Target, the YraN family protein of Balneatrix alpica: MHAFWRGRSGEDRALAFLQQRGWKLLGRNLRLADGELDLVMLDGQTLVFIEVKLRQQQALVDPASAVDARKQQRLRHAAQAFLQANPKWQQHFCRFDVVCVTETNQQFHYQLLSNAFS

Starting binder, a nanobody (VHH): QVQLVESGGGLVRTGGSLRLSCAASGSISNLPQMKWYRQAPGLQREWIATIDNKGRPVYASSVEGRFTGSRENEETVYLYLNNLEPEDTAVYYCEVFDVDTLKDYWGQGTQVTVSS

In silico complex, binder last:
Amino acid sequence: MHAFWRGRSGEDRALAFLQQRGWKLLGRNLRLADGELDLVMLDGQTLVFIEVKLRQQQALVDPASAVDARKQQRLRHAAQAFLQANPKWQQHFCRFDVVCVTETNQQFHYQLLSNAFS
Amino acid sequence: QVQLVESGGGLVRTGGSLRLSCAASGSISNLPQMKWYRQAPGLQREWIATIDNKGRPVYASSVEGRFTGSRENEETVYLYLNNLEPEDTAVYYCEVFDVDTLKDYWGQGTQVTVSS
Repeated sequence: MHAFWRGRSGEDRALAFLQQRGWKLLGRNLRLADGELDLVMLDGQTLVFIEVKLRQQQALVDPASAVDARKQQRLRHAAQAFLQANPKWQQHFCRFDVVCVTETNQQFHYQLLSNAFS
Repeated sequence: QVQLVESGGGLVRTGGSLRLSCAASGSISNLPQMKWYRQAPGLQREWIATIDNKGRPVYASSVEGRFTGSRENEETVYLYLNNLEPEDTAVYYCEVFDVDTLKDYWGQGTQVTVSS
């Protein structure tokens, strides 16, 4: 397997992590407006837009190193476009989460940052 | 309304293989994401694989490398169970979550029993 699969594997692992928690997948890799939504899922009745970050070993993921402001804005634009295209979700509570996936010696660790930005 | 029927379960020896299928019928909207779950005696139902609308599989860590999911067509997905162990003994279910109606559909399950 070539290194280019590492990014796909990280997103696949984040998805598996969330599905084991009972979250339901609505869409993935949705290109909308000037951004891309990695995962769009339901956590119960709440619509969640999830950004996946793949990190290497050496340190625990610091919540303060979440999505930068420019990326947050593109994600907000993409989420707004999603809601405009899918009116049934406009009455649901929404949030943005980040899942950090860390690979250490071919083991994977996950950190869910709920409500990471607004 | 959607109906799901699993098949292909059975009794196999440790190290053996089976192919499960899930066939959907009824009013299926777009090509659905189809999921596999299993429930061993006395345990909670465990998600094990998702086959998305493009046929791309995602696996739980407990089965990665041994199970392979695929989509044959709009209505049918397979789960290939390889190198089976007694711990894989369970009823295997398929599930579809219809994103347009927000409804879950479950099959009745197919029994897989792995003997030593």

The site on the target comprised a helical stretch from D12 to Q20, strand residues K24, L25, L26, R28 and L42, and a patch around K88, W89 and H92. The binder's CDR2 and framework residues W47 and E64 met the helical stretch, CDR1 lay against L25, and CDR3 reached from K24 to W89. Numbering is sequential along each chain, not by an antibody scheme. All structures and outcomes here were predicted by computer, and none was tested experimentally.

The first candidate, V58Y/Y59M/D104Q, scored below the starting design, which remained the template, the best design so far. In the template, binder V58 packed against target D12, L15 and A16, Y59 grazed target A16, and D104 formed a salt bridge with target K24. The candidate could not be placed reliably. Crowding by tyrosine and loss of the charge pair were both plausible causes.

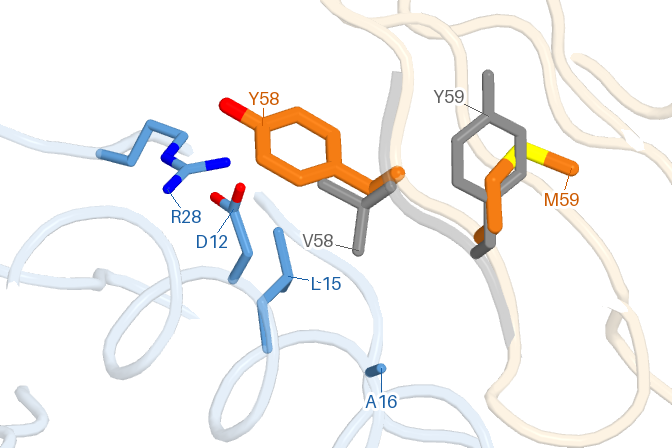
V58Y/Y59M overlaid on the template's pose near target D12, L15 and A16, with old side chains gray, new ones orange and target residues blue. Here and below, any dashes link polar atoms that lie close in one sampled model; the text follows the consensus of the predictions, so the two can differ.

V58N/D100Y also had a negative predicted effect. It put a polar amide where valine had covered target L15 and A16, and removed the CDR3 carboxylate that paired with target K88. No dependable pose emerged, and the two substitutions could not be judged separately.

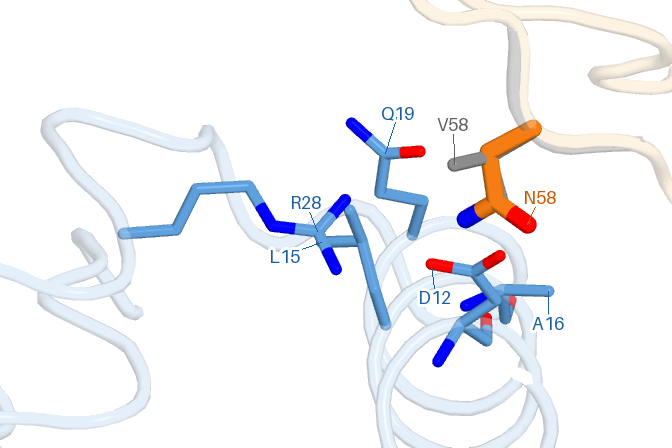
V58N laid onto the template's pose, beside target D12, L15 and A16.

E95A/D104Y was inferior by the score. Both CDR3 acids had formed salt bridges with target K24, and neither replacement could supply that charge. The binding mode became uncertain, perhaps because the lysine needed an acidic partner.

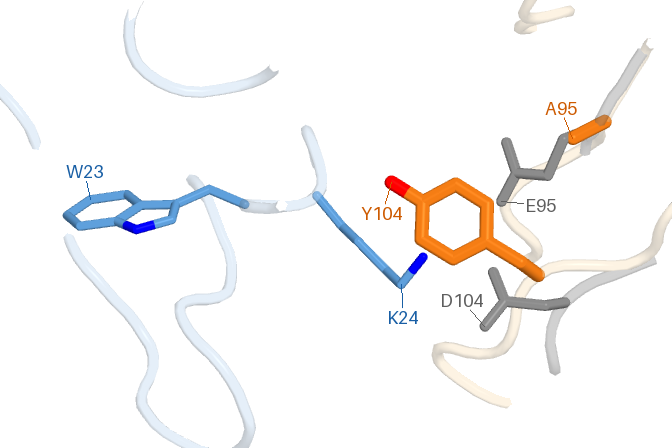
E95A/D104Y superimposed on the template's pose at target W23 and K24.

K35D/R56G/D100Y scored below the template. Binder K35 had only brushed target Q19, K24 and L25, whereas R56 and D100 had paired with target D12 and K88, respectively. Reversing one charge while deleting the others left no trustworthy pose and no single substitution to blame.

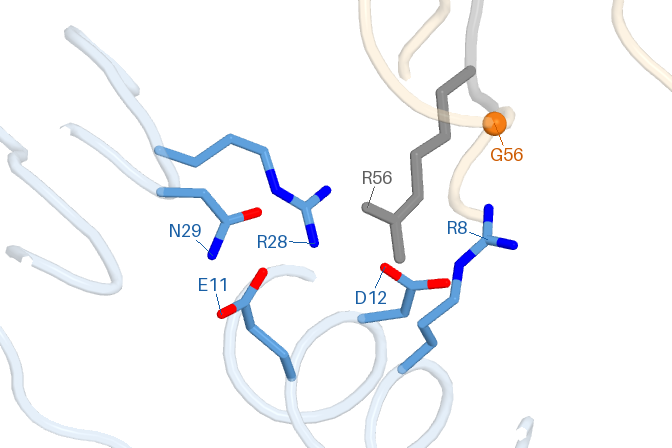
R56G on the template's pose, near target D12, R28 and N29.

For D52S/L102I, the predicted effect was negative. Binder D52 had lain at the edge of target R28, and L102 had rested on target W89. Isoleucine keeps leucine's hydrophobicity but branches nearer the backbone, which might have altered that fit. Without a reliable pose, the lost acid was an equally possible cause.

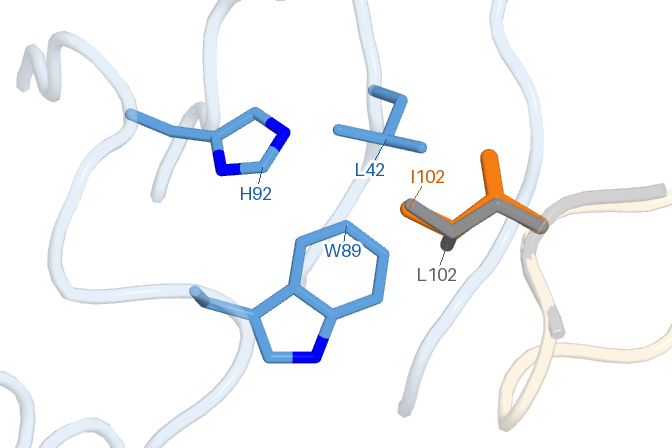
L102I with target L42, W89 and H92.

Q33Y/K35P scored about level with the template and was not kept. In CDR1, Y33 extended the glutamine's packing on target L25 to L26 and G27, while P35 made no lasting contact. Binder F97 gained target W89, but V99 lost its packing on target L26. These gains and losses may have cancelled.

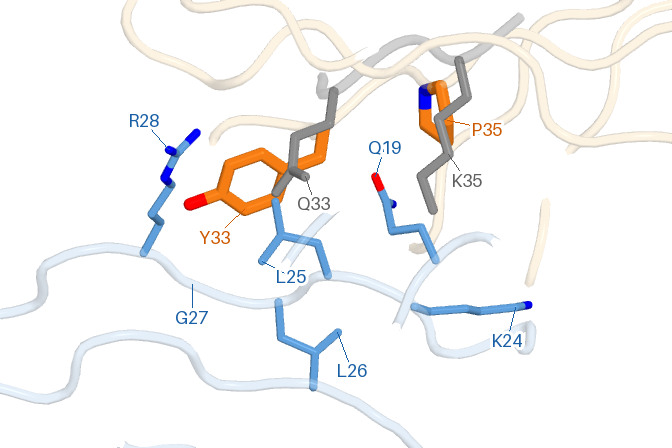
Q33Y/K35P beside target Q19, L25, L26 and G27.

L31I/P32V scored above the template and replaced it. Position 31 had no steady target contact before or after, but V32 packed on target L26, which the proline had not engaged. Binder Q33 gained a hydrogen bond to target Q19, and F97 gave up target L26. Valine may have offered a better hydrophobic fit or freed the CDR1 backbone, although its effect was not isolated.

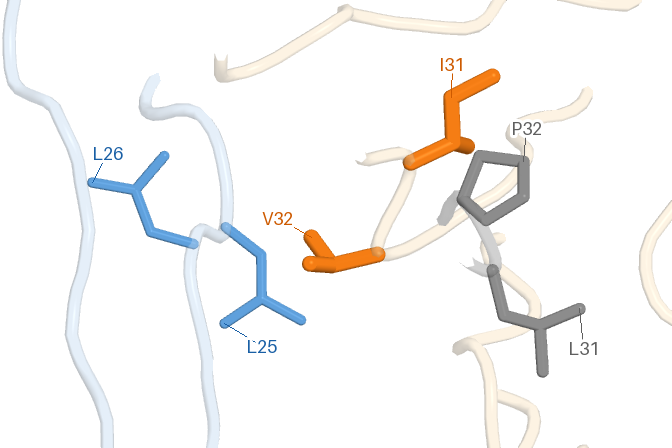
L31I/P32V near target L25 and L26, with the old binder laid onto the new pose.

Against this new template, D100Y/L102I was inferior by the score. The salt bridge from binder D100 to target K88 could no longer form, and the side chain that had met target W89 changed shape. Disturbing these neighbouring contacts together may explain why the complex was poorly defined.

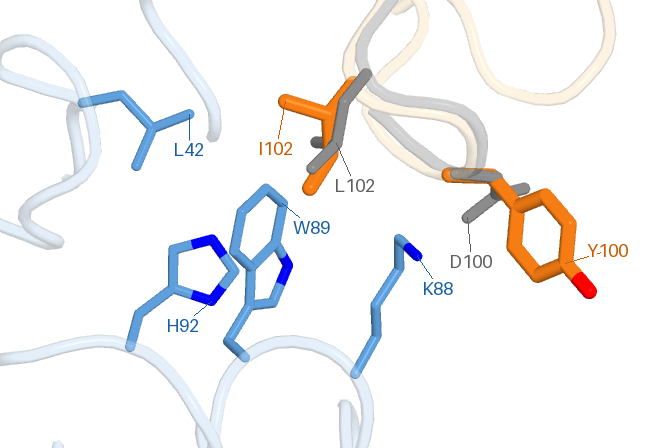
D100Y/L102I with target K88, W89 and H92.

D52Y/R56Y scored far below the template. Binder D52 had made only glancing contact with target R28. By now, binder R56 packed on that arginine and hydrogen-bonded to target N29, despite the nearby positive charges of target R8 and R28. The candidate had no convincing pose, so a poor fit of aromatic rings to this charged patch remained an inference.

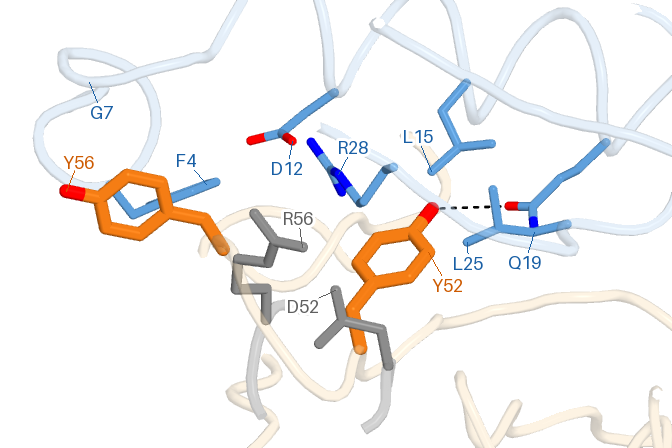
D52Y/R56Y among target D12, L15, L25 and R28.

The predicted effect of D52Y/V58Y was strongly negative. Bulky rings replaced the small acid near target R28 and the valine seated on target D12, L15 and A16. The binder again lacked a settled position, consistent with limited room between CDR2 and the helix.

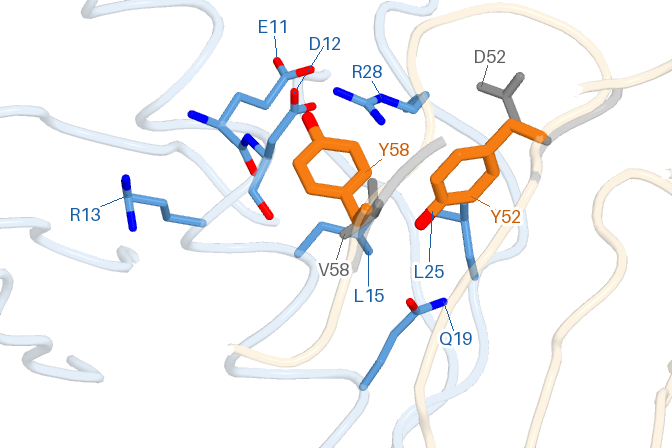
D52Y/V58Y overlaid on the template's pose near target D12, L15 and R28.

D100S/L102F came out far inferior by the score. Serine could not reproduce the aspartate's salt bridge to target K88. Phenylalanine could in principle have taken over the leucine's packing on target W89, but no reliable structure supported such an aromatic pairing.

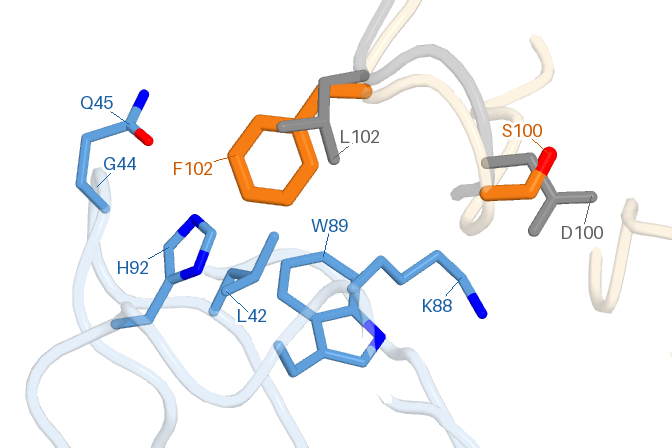
D100S/L102F near target L42, K88 and W89.

R56K/L102I also fell far below the template. Both substitutions were conservative, yet the pose became uncertain. Lysine lacks the flat guanidinium group that may have helped binder R56 engage target R28 and N29, and isoleucine would present a different shape to target W89. Preserving charge and hydrophobicity was apparently not enough.

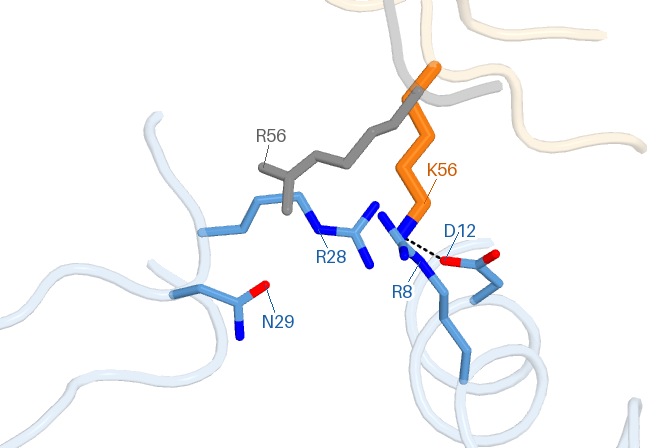
R56K with target R8, D12, R28 and N29.

T50I/D104N had a large negative predicted effect. Binder T50 had packed against target Q19 and hydrogen-bonded to it, while D104 had paired with target K24. The substitutions removed the hydroxyl and the charge, and either loss could account for the absence of a dependable pose.

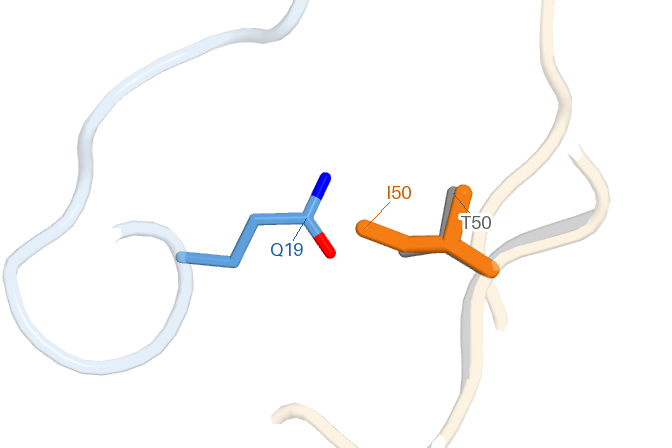
T50I placed on the template's pose beside target Q19.

By the score, F97N/L102M was much inferior. Binder F97 had lain against target K24 and L42, and L102 against target W89. A small amide and a flexible methionine probably served this hydrophobic surface of CDR3 less well, though their contacts could not be assigned.

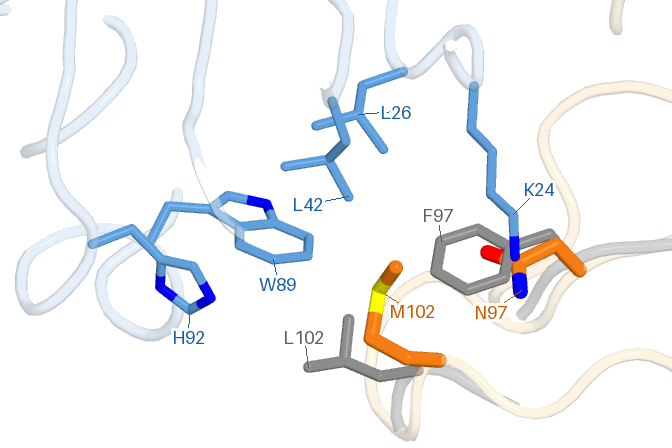
F97N/L102M with target K24, L42 and W89.

Q33E/F97Y was superior by the score and became the template. E33 kept the glutamine's hydrogen bond to target Q19 and its packing on target L25, and added a hydrogen bond to the L25 backbone. Y97 packed on target K24 and L42 as phenylalanine had. Nearby, binder V32 reached target L25, and K35 formed hydrogen bonds to target Q19 and the backbone of target W23. The new contacts clustered in CDR1, suggesting that the carboxylate, a good acceptor for a backbone NH, helped organize a polar network. It was not tested alone.

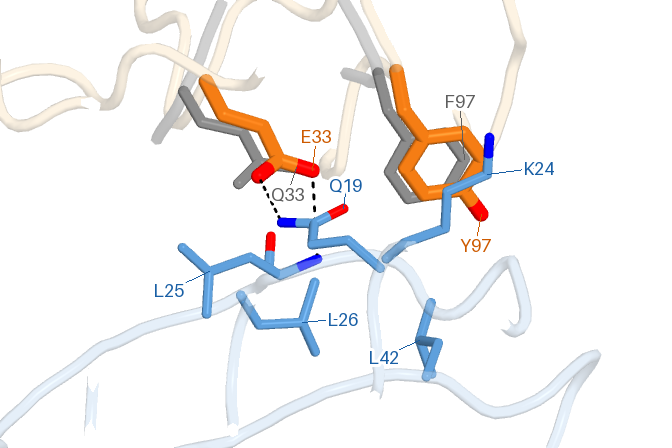
Q33E/F97Y with target Q19, K24, L25 and L42.

Y97F/D100N/L102E had a positive predicted effect, and all three substitutions were carried forward. The restored F97 still packed on target K24 and L42. N100 exchanged the salt bridge to target K88 for a backbone hydrogen bond to the same residue. E102 took over the salt bridge, packed on target K88 and W89, and hydrogen-bonded to target H92. The negative charge had in effect moved along CDR3, to where glutamate could apparently pack with its methylenes and reach polar partners with its tip.

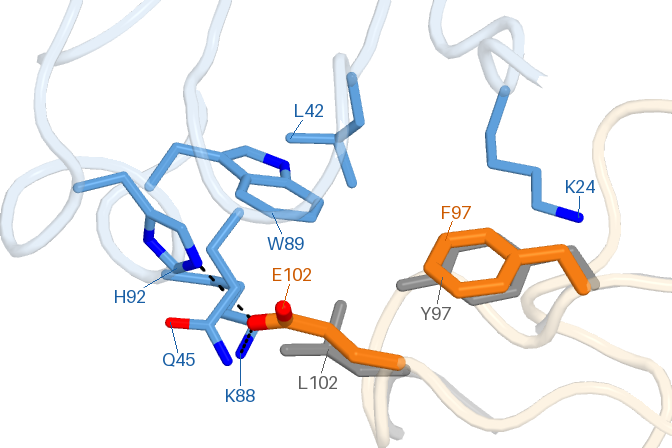
Y97F/L102E beside target K24, K88, W89 and H92.

V58L/E102N scored far below this template and gave no credible pose. Leucine enlarged the side chain facing target D12, L15 and A16, while asparagine shortened and neutralized the one engaging target K88, W89 and H92. Every candidate that replaced binder V58 had scored lower, but always with other substitutions present.

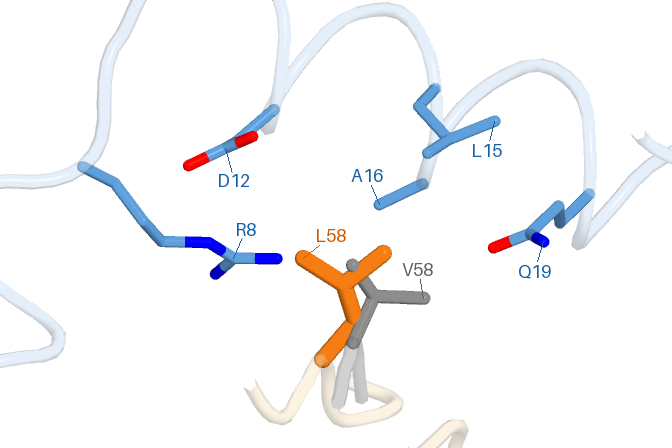
V58L near target D12, L15 and A16.

E33T/N100Y left the score essentially unchanged, and the template was retained. T33 still packed on target L25 but lost the glutamate's hydrogen bonds. Binder V32 lost target L25, and K35 lost its bond to target W23. In possible compensation, K35 no longer sat near the like charge of target K24, and T50 regained its hydrogen bond to target Q19. Y100 kept the backbone hydrogen bond to target K88, suggesting that this side chain mattered little once binder E102 supplied the charge.

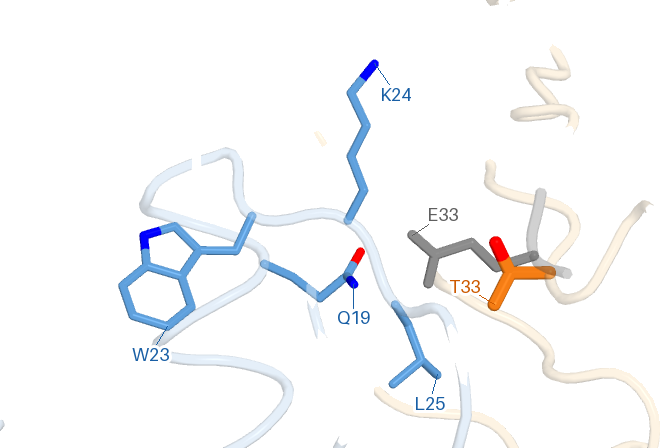
E33T with target Q19, W23, K24 and L25.

D52E/P57A/V99T scored above the template and was adopted. Longer than aspartate by a methylene, E52 packed on target L25 and R28 and formed a salt bridge with R28, although it also approached the negative charge of target D12. Position 57 still made no steady contact. T99 preserved the valine's packing on target L26 and added a backbone hydrogen bond to target K88. Binder T50 recovered its hydrogen bond to target Q19, and R56 its salt bridge to target D12. The acid's longer reach was a plausible contributor, but the three substitutions were not separated.

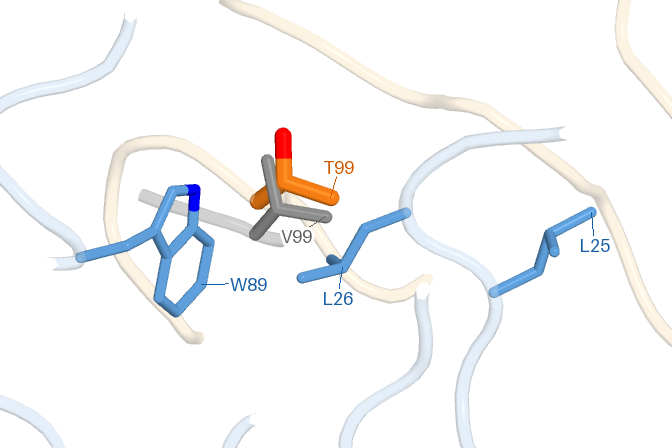
V99T beside target L25, L26 and W89.

That candidate was the best overall, scoring far above the start with a confidently predicted interface. It carried L31I/P32V/Q33E/D52E/P57A/V99T/D100N/L102E.

Final sequence: QVQLVESGGGLVRTGGSLRLSCAASGSISNIVEMKWYRQAPGLQREWIATIENKGRAVYASSVEGRFTGSRENEETVYLYLNNLEPEDTAVYYCEVFDTNTEKDYWGQGTQVTVSS

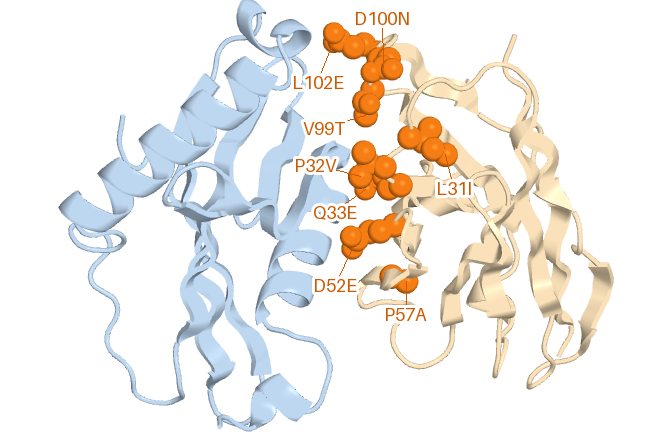
The final complex, with the target pale blue, the binder pale orange and side chains that differ from the start as orange spheres.

The predictions favored a binder that met the target's basic residues with acids: E95 and D104 at K24, E52 at R28, E64 at R13, and E102 at K88. Between these, they favored packing by binder V32 on target L25 and L26, T99 on target L26, an aromatic residue at 97 on target K24 and L42, and W47 and a compact V58 on the helix. Binder E33, K35 and T50 supplied hydrogen bonds around target Q19, with threonine also tolerated at 33, and R56 paired with target D12. Position 100 accepted asparagine or tyrosine once E102 was present.

The lower-scoring candidates suggested avoiding tyrosine at binder positions 52, 56 and 58, other replacements of R56 or V58, loss of the T50 hydroxyl or the ring at 97, isoleucine at 102, and removal of the acids facing target K24 or K88 without a substitute. Because substitutions always came in groups, each of these preferences remained an inference.